Substitutions in a nanobody against a Marinoscillum J domain-containing protein

Target, a J domain-containing protein from Marinoscillum: MNLRAYLIGKKIDPDRLKSNESDLYKSFNIIFSQMHPDSFTAQKLFLINKLRRKYRLEKEPEENAVKQVKKVKPKIVPRLK

Starting nanobody, numbered sequentially like the target: EVQLVESGGGVVQPGGSLRLSCAASGSIVSDNDVAWYRQAPGKQRELVALITSSGGLFSADSVKGRFTISRVNAKDTVYLQMNSLRPEDTALYYCYMDNIADEEDEDYWGQGTLVTVSS

The predicted pose of the binder on its target:
């Protein structure tokens, strides 16, 4: 598993993290290559959680598309007595 | 809001065993990383064990082979089985969870359960 896949699994946007925290991202690549992913999580748990809040991975487009289809249904026409 | 409630602490002789429980309100234990931390008087809080949302396990070197973390999703509970207890294991034990799945993504700490290992 590489750092990008790890970050996605933790709901962190790797592209935003790399762009905004380039020195940290470089450090993470080095450290992550040296240990098991679970050890990386244990060592950096609070930092990972902080970064998730700041650079949260967006994952909603497919769910929203399904709801959009539901909204195109015809309107109910009132009945005359 | 999620609440974490620790239980199972107590006084035990060296070499004894205890099982700590961390119960979460809101049925979210299975989706998150859950950790046990401990803090002895005058020391900094330290990680004891971790179970990840994918089931990965980590234990600190000081407790490796003696403590086992586990999760029972049907009960929304994480356990810490502590065997071969030593006086240096005396501490206040805290459960920690981060709700990875929720957009409101907040850290949760329990209030702690005291473990005392003495003759």
């Amino acid at each position: 598993m590489n750092l990008r896949a790890y970050l996605i699994g933790k709901k962190i946007d790797p592209d935003r993290l790399k762009s905004n925290e380039s020195d940290l991202y470089k450090s993470f690549n080095i450290i992550f290559s040296q240990m098991h992913p679970d050890s990386f999580t244990a060592q950096k748990l609070f930092l990972i959680n902080k970064l998730r809040r700041k650079y949260r991975l967006e994952k909603e487009p497919e769910e929203n598309a399904v709801k959009q289809v539901k909204k195109v249904k015809p309107k109910i026409v009132p009945r005359l007595k | 809001e999620v609440q974490l409630v620790e239980s199972g602490g107590g006084v035990v002789q060296p070499g004894g065993s205890l099982r700590l429980s961390c119960a979460a309100s809101g049925s979210i234990v299975s989706d998150n990383d859950v950790a046990w931390y401990r803090q002895a008087p005058g020391k900094q809080r330290e990680l004891v064990a971790l179970i990840t949302s994918s089931g990965g396990l980590f234990s600190a070197d000081s407790v490796k082979g003696r403590f086992t973390i586990s999760r029972v999703n049907a009960k929304d509970t994480v356990y810490l089985q502590m065997n071969s207890l030593r006086p240096e294991d005396t501490a206040l034990y805290y459960c920690y969870m981060d709700n990875i799945a929720d957009e409101e993504d907040e850290d949760y700490w329990g209030q702690g359960t005291l473990v005392t290992v003495s003759s």

All structures here, and all judgments of whether a change helps binding, harms it or leaves it alone, are computed rather than measured.

The first design makes E103→D and D105→E in the nanobody's CDR3, where E103 grazes target R56 and D105 packs against target R53. Predicted affinity decreases from that of the starting sequence, which remains the incumbent. No reliable pose emerges to show why, although both substitutions preserve charge.

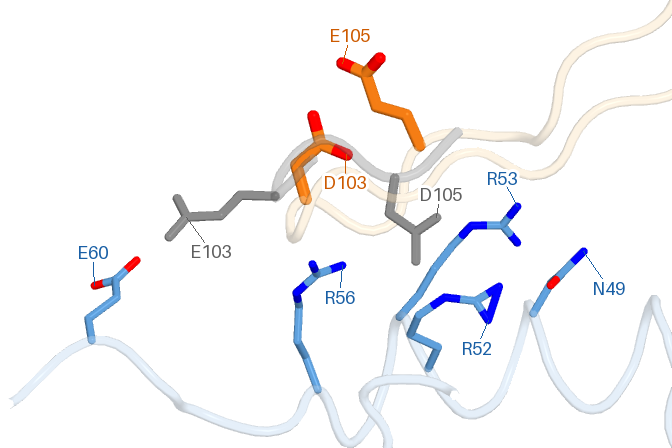
E103→D and D105→E near target R52, R53 and R56, with old side chains gray, new ones orange and target residues blue. Throughout, dashed lines are the polar contacts of just the one model drawn; a bond that most other predictions lack is treated as absent in the text.

A35→V enlarges a CDR1 residue that lightly touches target L45. The substitution is predicted to be deleterious and is dropped. The complex cannot be modelled with confidence; possibly there is no room for a branched side chain.

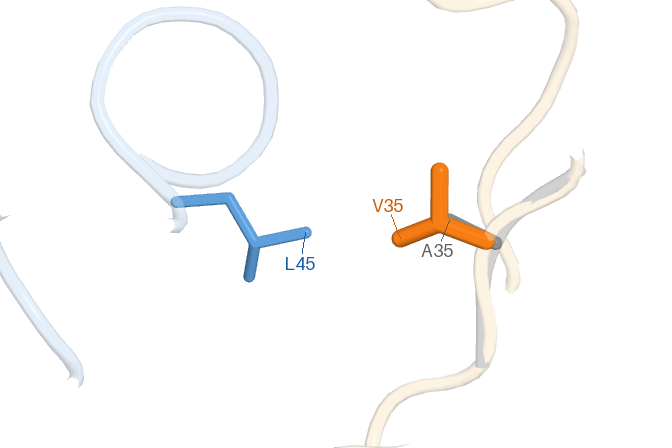
A35→V beside target L45.

L57→T in CDR2 is paired with I100→F in CDR3. L57 brushes target D38, while I100 packs on target K11 and forms a backbone hydrogen bond with R56. Predicted affinity is essentially unchanged, and the incumbent stays. The pose shifts and F100 lies against target R52 instead, perhaps an even trade, while T57 still only brushes D38.

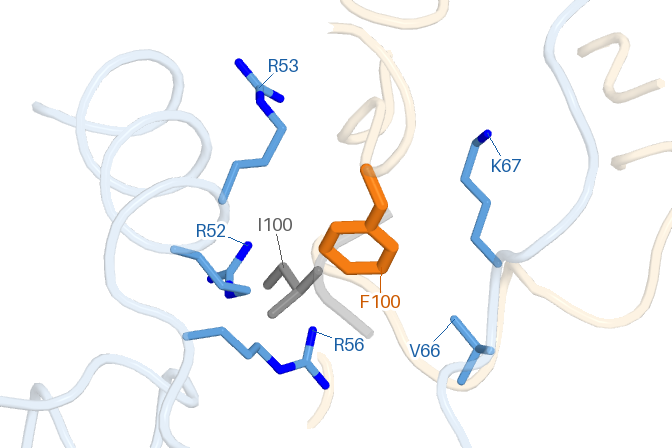
I100→F with target R52, R53 and R56.

D105→E and E106→G alter neighboring CDR3 residues, the first packed against target R53 and the second barely reaching it. Predicted affinity increases, and this design becomes the incumbent. In a shifted pose, E105 has no consistent partner and G106 remains marginal to R53. These contacts do not explain the gain, though glycine may let the loop settle differently.

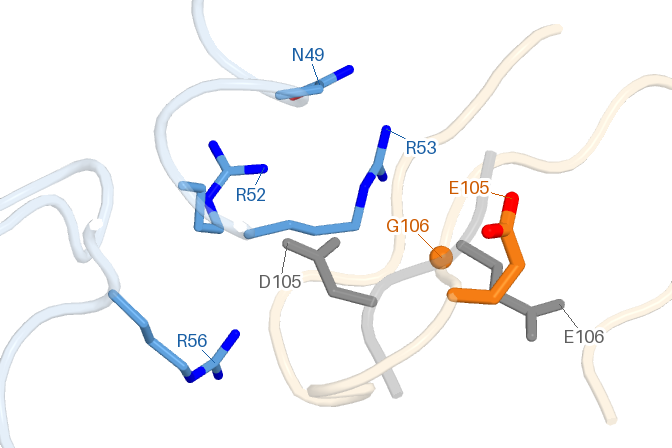
D105→E and E106→G near target N49, R52, R53 and R56.

In the incumbent, L57 makes a backbone hydrogen bond to target D38 and E103 packs against target R56. With L57→G and E103→D, predicted affinity is lower, so neither is kept. Both positions now touch the target only lightly. Nanobody T52 gains packing and a hydrogen bond with D38, apparently too little to compensate.

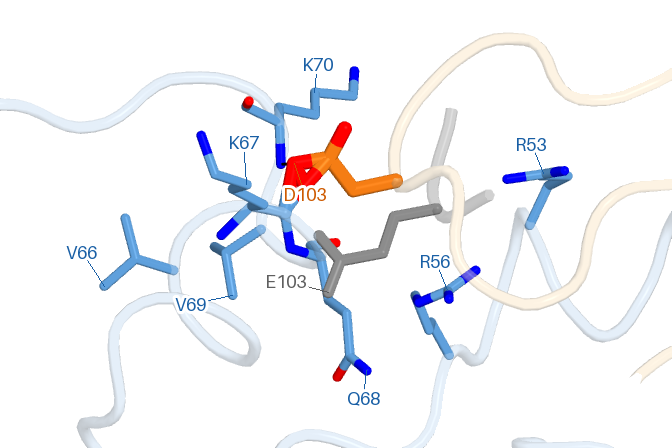
E103→D near target R53 and R56.

D107→G removes a CDR3 carboxylate that now only skims target N49 and R53. This is predicted to be beneficial and is carried forward. G107 keeps just a slight contact with N49. A poorly paired acid may cost more to strip of water than it returns, or the loop may profit from glycine's flexibility.

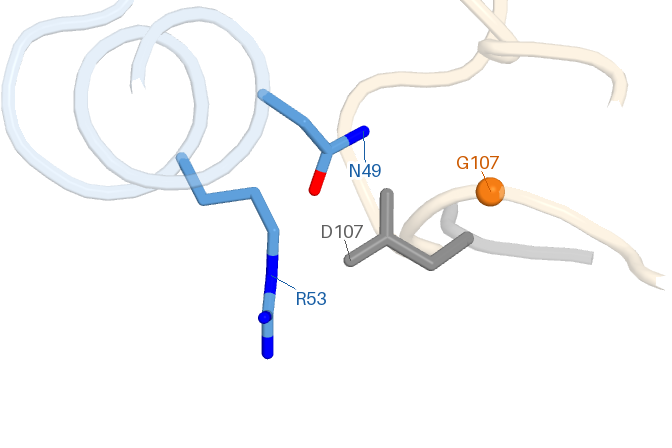
D107→G beside target N49 and R53.

The next design combines N32→S, F58→P and E103→D. N32, in CDR1, has no persistent contact; F58, in CDR2, rests on target S39 and A42; E103 grazes target R56. Predicted affinity is higher, and all three enter the incumbent. D103 packs on target R52 and forms salt bridges with R52 and R56, P58 rests on D38 and A42, and S32 stays unengaged. Nanobody R45 also meets target F46, and the G107 backbone hydrogen-bonds to target N49. The salt bridges plausibly help, but E103→D also appeared in two unfavorable designs, so any benefit probably depends on its surroundings.

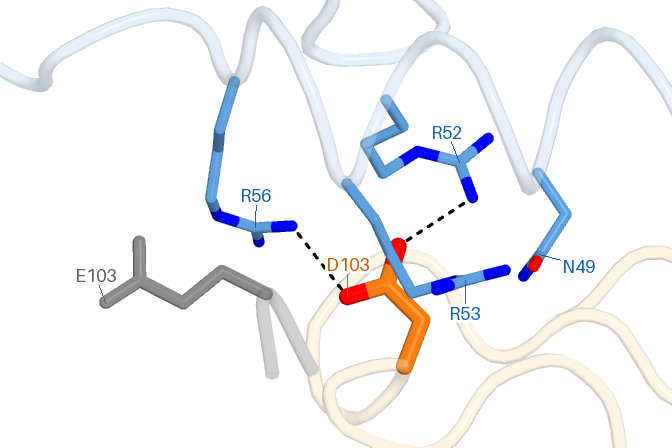
E103→D with target R52, R53 and R56.

L50→Y replaces a CDR2 leucine packed against target T41, A42 and L45. Predicted affinity decreases sharply, and leucine is retained. No dependable pose is found, but a large ring with a polar tip probably fits badly against this compact, mostly nonpolar helical surface.

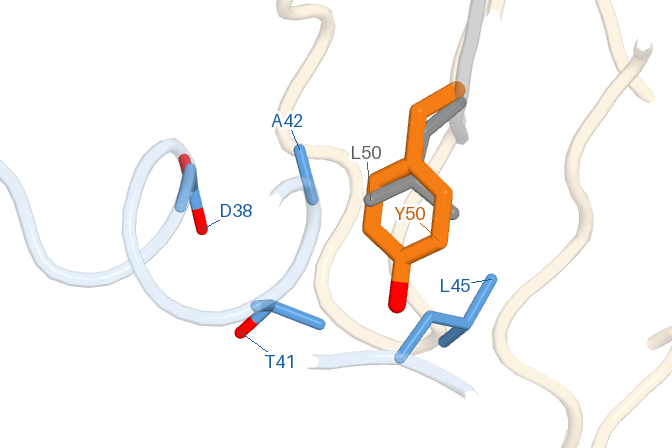
L50→Y facing target T41, A42 and L45.

S54→R, Y96→H and G107→Y are introduced together. S54, in CDR2, lies at the fringe of target D38; Y96, in CDR3, covers target L45 and F46; G107 has its backbone bond to N49. The set is predicted to be strongly deleterious and is discarded. R54 finds no stable partner, H96 keeps the same neighbors, and Y107 packs on N49 without the bond. Nanobody D102 gains a backbone bond to target R56, but nanobody R45, L50 and D103 lose packing on F46, L45 and R52, respectively. A smaller, more polar ring over the hydrophobic patch may contribute.

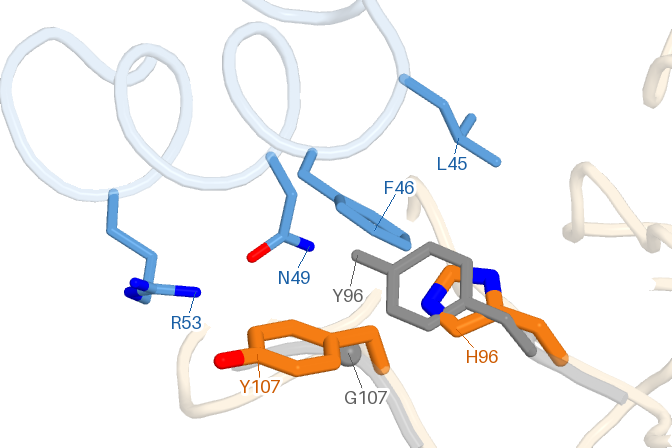
Y96→H and G107→Y with target L45, F46 and N49.

T52→S trims a CDR2 residue in light contact with target D38 and T41, while D103→Q neutralizes the acid paired with target R52 and R56. Predicted affinity is much lower, leaving the incumbent in place. S52 is still peripheral, Q103 merely packs on R56, and the bond from G107 to target N49 disappears. The lost salt bridges are the likeliest cause, since an amide cannot balance arginine's charge.

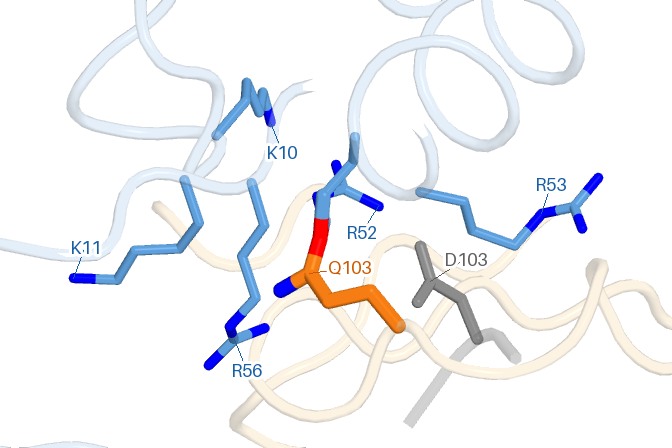
D103→Q with target R52 and R56.

Another design carries L50→I, G56→N and G107→N. L50 sits on target T41, A42 and L45, G56 in CDR2 brushes D38, and G107 bonds to N49. Predicted affinity decreases, and the substitutions are set aside. I50 keeps leucine's partners, N56 has no steady contact, and N107 trades the bond for packing. Nanobody T52 and L57 engage target D38, but P58 leaves D38 and A42, and D103 no longer packs on R52. Replacing the glycines may reshape both loops.

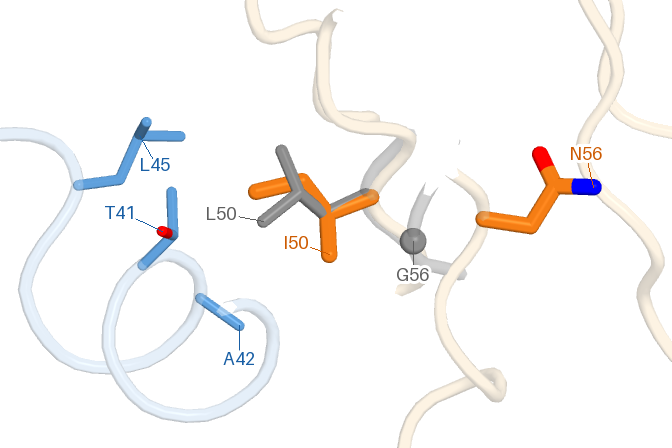
L50→I and G56→N, with target T41, A42 and L45.

Y96→F, D98→E and I100→L are conservative CDR3 substitutions. Y96 covers target L45 and F46; D98 packs against and hydrogen-bonds to N49 and forms a salt bridge with R52; I100 touches K10, K11 and R52, with a backbone bond to R56. A large decrease in predicted affinity follows, and the incumbent stands. Without a trustworthy pose the cause is unresolved, though this stretch may demand exact side-chain shapes.

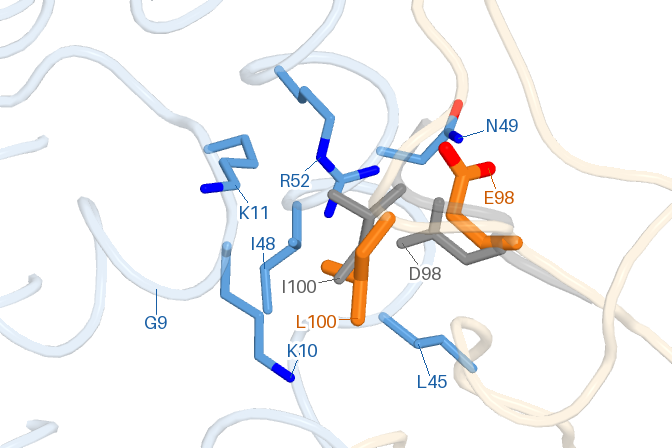
D98→E and I100→L near target K10, K11, N49 and R52.

L57→G and I100→F are then combined. L57 barely reaches target D38, and I100 holds the contacts just described. Predicted affinity increases, making this the incumbent. G57 forms a backbone hydrogen bond with D38, and F100 keeps all of isoleucine's contacts, although nanobody L47 and D103 stop packing on target A42 and R52, respectively. An aromatic ring may suit the long lysine and arginine side chains around it. Neither substitution was part of a gain earlier, so context appears to matter.

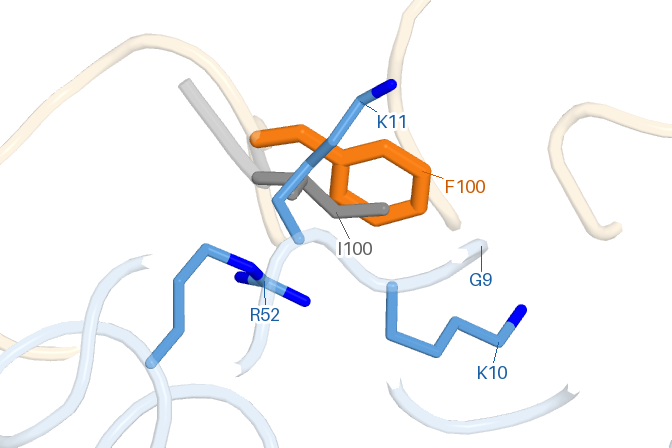
I100→F among target K10, K11 and R52.

Y96→V and D103→A shrink the residue covering target L45 and F46 and the one salt-bridged to target R56. Predicted affinity is far lower, and both are rejected. No convincing pose results; hydrophobic cover and charge pairing are presumably both weakened.

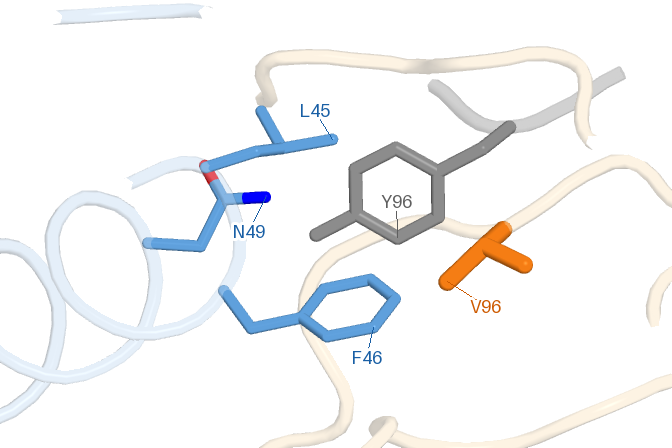
Y96→V beside target L45 and F46.

Y96→M and D98→L change that same tyrosine and the acid bound to target N49 and R52. The pair is predicted to be highly deleterious and is not adopted. In a shifted pose, both residues pack on target L45 and F46, and L98 touches N49 without aspartate's polar bonds. Nanobody E105 gains bonds to N49 and R53, while framework Y37 loses target L45 and D103 loses packing on R56. Added hydrophobic contact seems a poor replacement for the original arrangement.

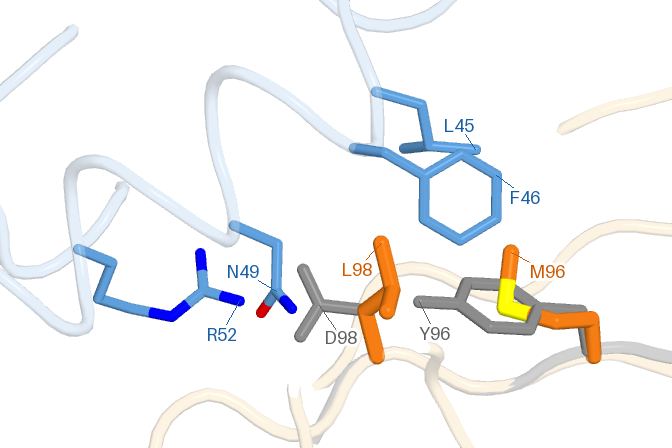
Y96→M and D98→L with target L45, F46, N49 and R52.

G56→K and D102→V replace a CDR2 glycine grazing target D38 and a CDR3 aspartate whose backbone bonds to target R56. Predicted affinity decreases markedly, so the incumbent is unchanged. K56 only grazes D38 and V102 keeps the backbone bond, but the pose moves. Nanobody L47, T52 and P58 gain contacts, while G57 loses its bond to target D38, L50 leaves L45 and D103 stops packing on R56. The added positive charge may be unwelcome on so basic a target.

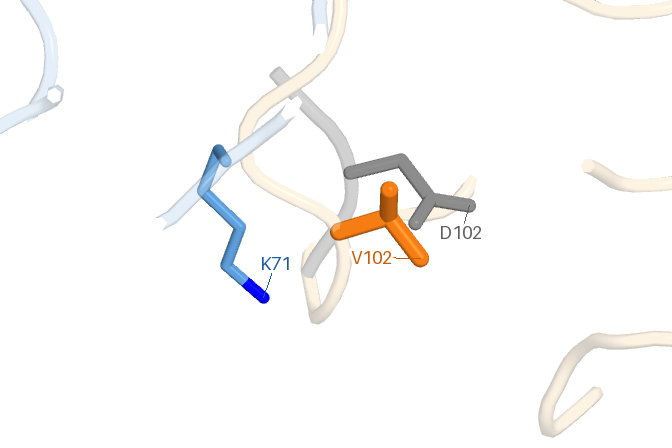
D102→V with target K71.

The best design carries N32→S, L57→G, F58→P, I100→F, E103→D, D105→E, E106→G and D107→G. Its predicted affinity is much higher than the starting nanobody's, and its interface is modelled with confidence.

Final sequence: EVQLVESGGGVVQPGGSLRLSCAASGSIVSDSDVAWYRQAPGKQRELVALITSSGGGPSADSVKGRFTISRVNAKDTVYLQMNSLRPEDTALYYCYMDNFADDEEGGYWGQGTLVTVSS

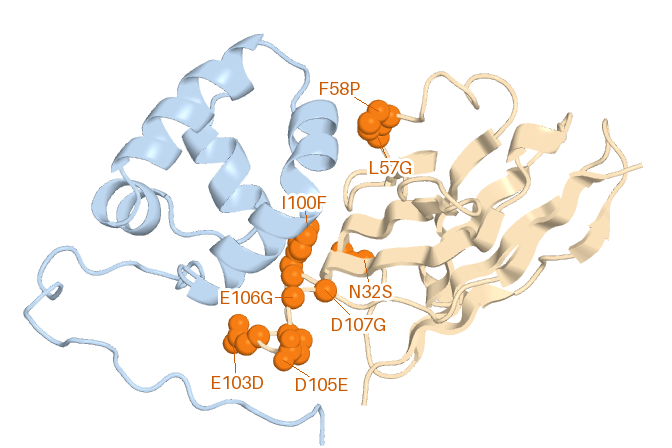
The final complex, with the target pale blue, the nanobody pale orange and the substituted side chains as orange spheres.

The predictions favor a hydrophobic core with well-placed acids around it. Aromatic nanobody residues Y37, Y96 and W109 cover the patch formed by target L45 and F46, and aliphatic L50 fits against T41, A42 and L45. Aspartates 33, 98 and 103 pair with target K10, R52 and R56, respectively, with D98 also bonding to N49. F100 lies among target K10, K11 and R52, and compact G57 and P58 meet target D38. Backbone hydrogen bonds from nanobody positions 57, 100, 102 and 105 complete the interface.

The predictions disfavor valine at nanobody position 35 and tyrosine at 50, each tested alone, and prefer glycine to aspartate at 107, so extra negative charge is not always useful. Evidence from combined substitutions also argues against replacing Y96, D98, G56 or G107, and against neutralizing D102 or D103.